Client: The target is a DUF3990 domain-containing protein from Bacillales.

Target sequence: MNNNQISNRTFTKLSKIWYHGTSSEYFDSLSNNIDLSQCKEYTDFGKGFYLTSNFNQASKHAENRVAFEGEAIVFVFELNIGKLKSDFSSKIWVEMNPEWSDFIYLNRSKLETFTHGYDYVYGGVADGKIHTVIKNRDQGRIDSETFYKYVCNYPNYDQLSIHNQEIFDYNIINKIGVVNAYVKSKQYNGIKELGS

Starting minibinder: MPEKKRIRLTYTNLSEPKQPVKEAEADLFLISKEPGDPDLYRIELGDQSILFTSNAGGSVFGERNVDGKPQRLRFFIKKIEVLD

Consultant: All structures here, and all verdicts on whether binding rises, falls or holds, are computed rather than measured.

Client: What does D to N at binder position 37 do?

Consultant: The predicted effect is positive, and this variant becomes the current lead. In its loop, D37 forms a salt bridge with target R9 and a hydrogen bond to the backbone of target F55. N37 gives up the salt bridge but bonds to the backbones of both target S53 and F55. An amide can donate as well as accept hydrogen bonds, which may suit this stretch of backbone better.

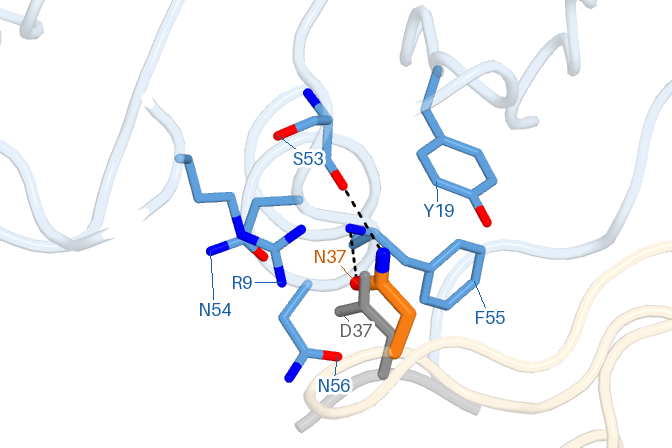
D to N at position 37, with the old side chain gray, the new one orange, and target residues including R9, S53 and F55 blue. Throughout, dashed lines are the polar contacts of just the one model drawn; only those that persist from model to model count as bonds in the text.

Client: How about Y to V at position 41, T to V at 53 and I to R at 77?

Consultant: That variant underperforms the current lead in silico. Position 41 trades target L194 for I191, position 53 keeps target F55 but loses V179, and R77 reaches target Y188. Binder F61 also loses touch with target E71. Reduced packing could be responsible, but these three strand substitutions cannot be separated.

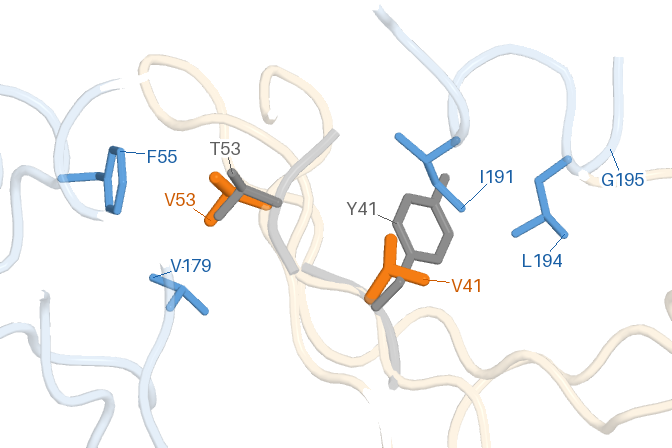
Y to V at position 41 and T to V at 53, with target F55, V179, I191 and L194.

Client: And K to R at position 33, E to Q at 34 and V to L at 60?

Consultant: Predicted binding is about the same, so the lead stays. The hydrogen bond from position 33 moves from the backbone of target G195 to that of L194, while Q34 preserves the bond to target S15. L60 meets target Y188 and binder S59 gains a backbone hydrogen bond to target N180, without net benefit.

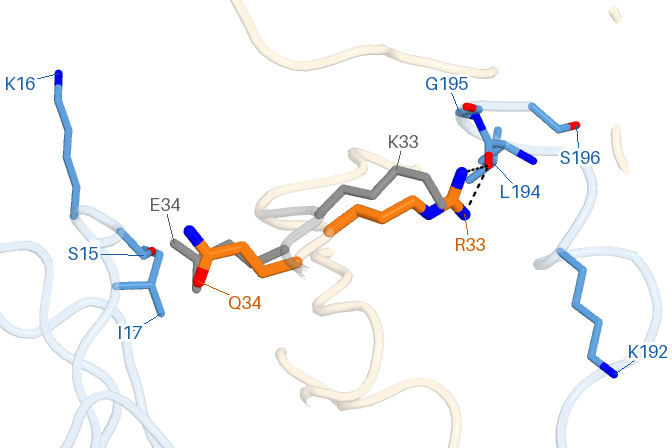
K to R at position 33 and E to Q at 34, with target S15, L194 and G195.

Client: What happens with T to E at position 53?

Consultant: The predicted effect is neutral. Glutamate still lies against target F55 but loses V179, while binder F52 picks up target L194. Threonine's contact with V179 therefore seems dispensable here, though the lead keeps T53.

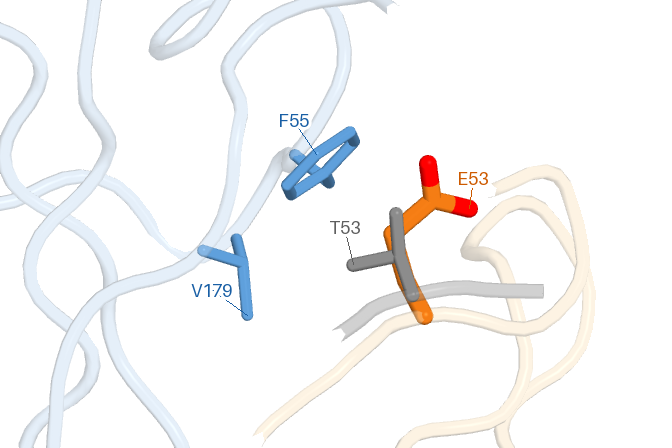
T to E at position 53, with target F55 and V179.

Client: What about Y to F at position 41?

Consultant: It matches the current lead in silico and is not carried forward. Both rings rest against target L194, suggesting that the tyrosine hydroxyl adds little.

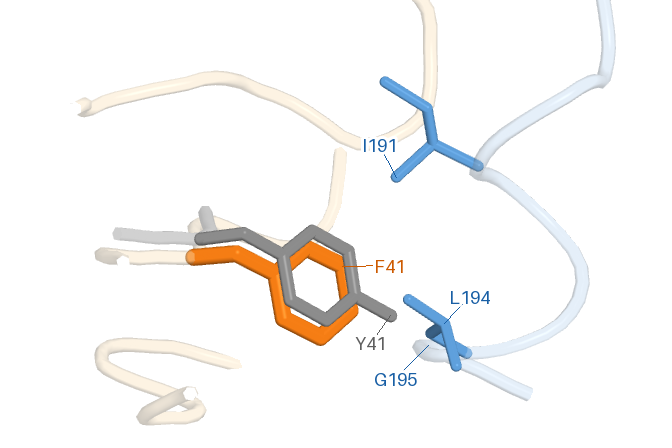
Y to F at position 41, with target I191, L194 and G195.

Client: How does S to V at position 32 fare?

Consultant: The modelled interaction gets weaker. Either residue contacts target I17 from the second strand. Elsewhere, binder N37 gains packing against target F55, and binder L51 loses target V76. The branched valine may disturb how the sheet sits, but the local contact does not explain the result.

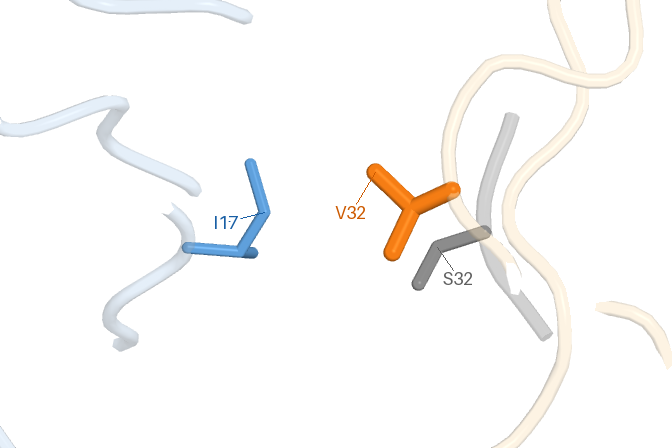
S to V at position 32, beside target I17.

Client: Suppose we combine D to P at position 39, N to E at 55 and F to Y at 61?

Consultant: This is expected to be a weaker binder than the current lead. P39 loses a glancing contact with target G195, and binder E55 only skims target K184, K186 and Q187. Y61 retains the ring's contacts with target I73, V178, V179 and N180, and hydrogen-bonds to target E71. Proline might strain its loop, or the hydroxyl might be costly to bury, but neither is tested alone.

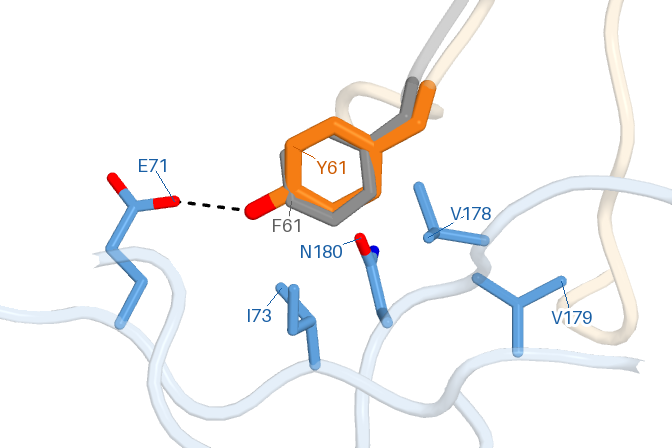
F to Y at position 61, with target E71, I73, V178, V179 and N180.

Client: What of K to E at position 5, G to M at 57 and R to Y at 72?

Consultant: The modelled interaction holds steady, and the lead is unchanged. E5 has no lasting target contact, while M57 leans on target Y182. Y72 keeps target F27 and adds S31, but gives up arginine's salt bridge to target E71. Gains and losses may cancel, or each may simply be small.

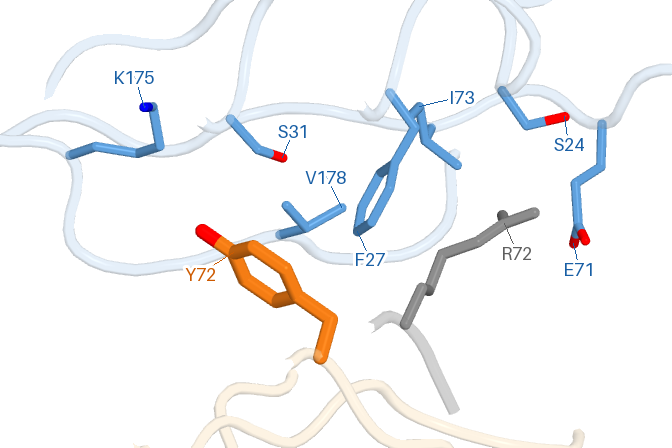
R to Y at position 72, with target F27, S31 and E71.

Client: And Y to R at position 41, R to L at 74 and I to F at 80?

Consultant: That combination is computed to be unfavorable. R41 exchanges packing against target L194 for a salt bridge with E193. F80 engages target I191 and E193, with a backbone hydrogen bond to L194. Meanwhile, L74 loses the salt bridge to target E71 and has no stable partner. The losses at 41 or 74 plausibly outweigh the additions, though the cause is not isolated.

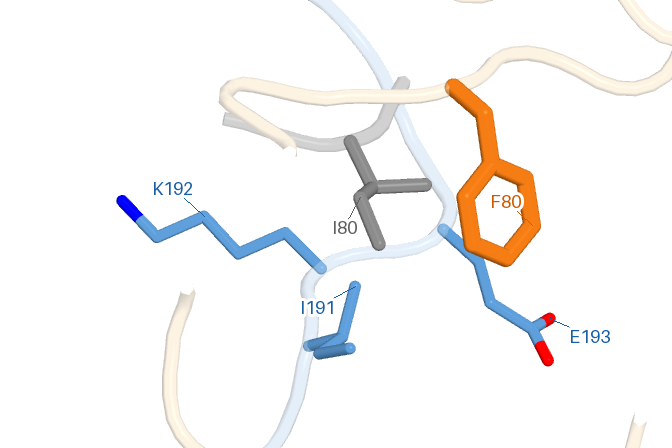
I to F at position 80, with target I191, K192 and E193.

Client: What does I to Y at position 31 do?

Consultant: It ties with the current lead in silico, so isoleucine stays. Isoleucine only grazes target I17 and I176, whereas tyrosine settles against I176, and binder R42 bonds to that residue's backbone. The extra contact brings no predicted advantage.

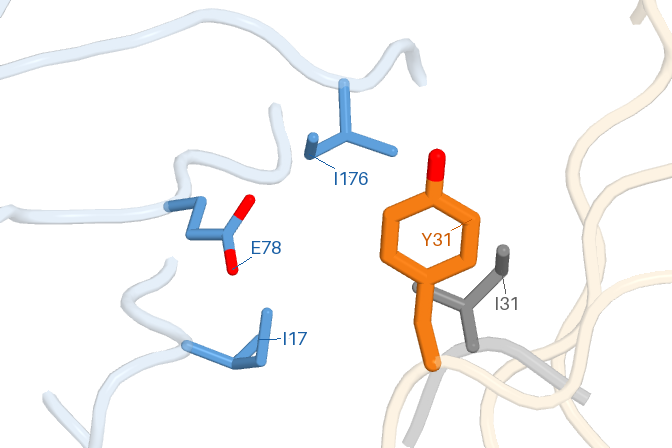
I to Y at position 31, with target I17, E78 and I176.

Client: How about K to R at position 5?

Consultant: The substitution is computed to be neutral and is left out. Lysine brushes target L194, and arginine makes no persistent contact, consistent with a position at the fringe of the interface.

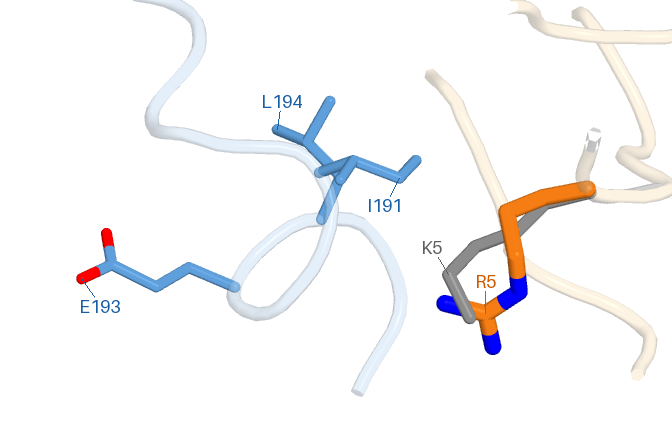
K to R at position 5, with target I191, E193 and L194.

Client: And I to D at position 77?

Consultant: Expected binding is essentially unchanged, as is the lead. Neither residue holds a contact with the target, which probably explains why a charge is tolerated. Binder F61 loses target E71 without evident cost.

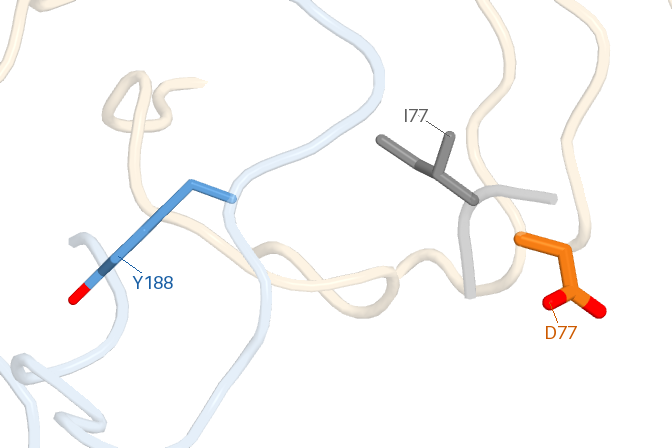
I to D at position 77, with target Y188.

Client: What comes of F to H at position 52?

Consultant: The modelled interaction gets far weaker. F52, in the fourth strand, sits against target I191. Histidine instead contacts target I176 and G177, bonding to the I176 backbone, and the binder shifts position. Its neighbor L51 loses target V76, G177 and V179, and new loop contacts do not compensate. The smaller, more polar ring appears to unseat the strand's hydrophobic packing.

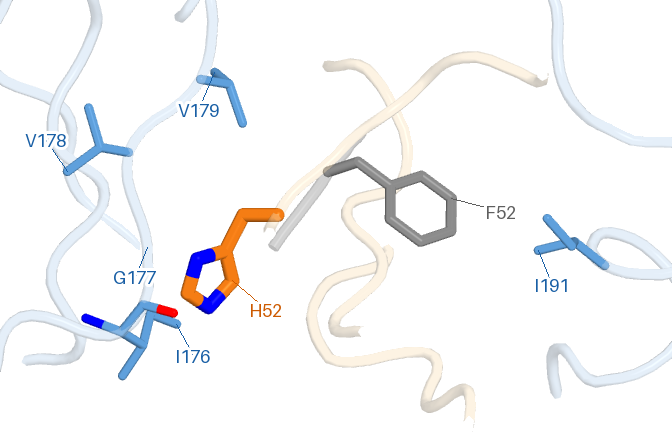
F to H at position 52, with target I176, G177, V179 and I191.

Client: What about S to G at position 59, V to A at 60 and R to L at 72?

Consultant: This variant outperforms the current lead in silico and replaces it. G59 makes a backbone hydrogen bond to target N180, which S59 only brushes in the previous lead. A60, like valine, just grazes that residue. L72 keeps target F27 and drops the salt bridge to E71. Leucine may suit that aromatic surface, and smaller residues may let the fifth strand settle. No substitution earns sole credit, and the N180 bond also appears in variants with no predicted gain.

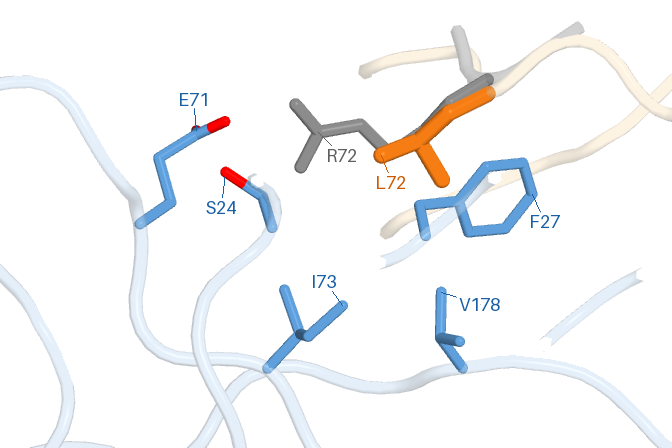
R to L at position 72, with target F27, E71 and I73.

Client: How does K to H at position 78 compare?

Consultant: It is level with the new lead in silico and is not kept. Neither side chain engages the target steadily from this sixth-strand position.

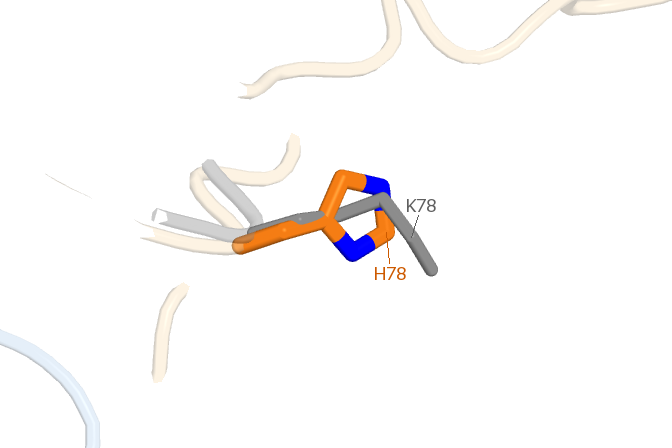
K to H at position 78, with no target residue near enough to draw.

Client: And A to T at position 56?

Consultant: The predicted effect is negligible, so alanine remains. It lightly touches target Y188 from a loop, and threonine adds only equally faint contacts with target N180 and K186.

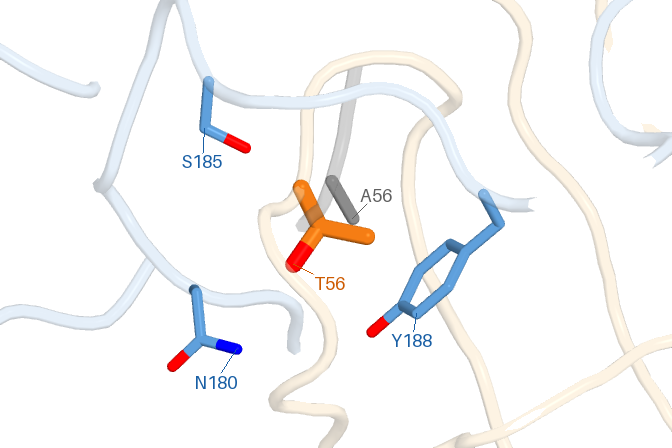
A to T at position 56, with target N180, S185 and Y188.

Client: Which design ranks highest overall?

Consultant: The one combining D to N at position 37, S to G at 59, V to A at 60 and R to L at 72. It is expected to be a far stronger binder than the start, and its interface is predicted with confidence.

Its sequence: MPEKKRIRLTYTNLSEPKQPVKEAEADLFLISKEPGNPDLYRIELGDQSILFTSNAGGGAFGERNVDGKPQLLRFFIKKIEVLD

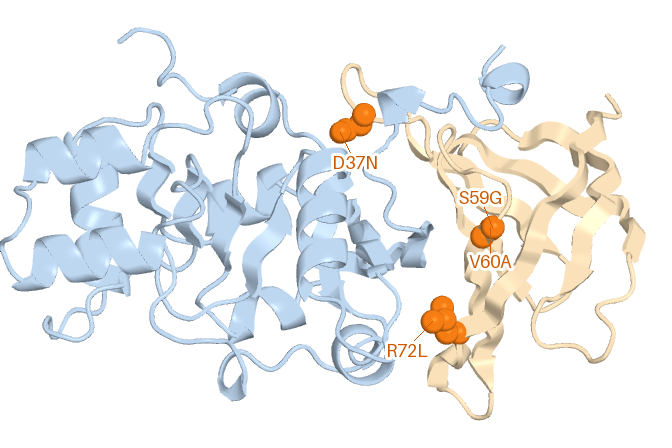
The whole final complex, with the target pale blue, the binder pale orange and side chains that differ from the start as orange spheres.

Client: So what does this target want from a binder?

Consultant: The predictions favor a hydrophobic sheet surface. Binder L51 covers target V76 and I176 through V179, F52 meets target I191, and F61 lies across target I73 and V178 through N180. Nonpolar L72 against target F27 also belongs to the best combination, along with small residues at 59 and 60.

Around that core, they favor a neutral amide at binder position 37 for the backbone of target S53 and F55. The best design also has salt bridges from binder R74 to target E71 and binder E63 to target K175, though neither is tested alone. Binder position 41 accepts tyrosine or phenylalanine, while 5, 31, 53, 56, 77 and 78 tolerate the single substitutions tried.

The predictions argue most strongly against histidine at binder position 52, and also against valine at 32. Removing the ring at 41, removing the charge at 74 or adding a hydroxyl at 61 is suspect, but only on the evidence of combined substitutions. Extra peripheral contacts bring little computed benefit, so preserving the central packing comes first.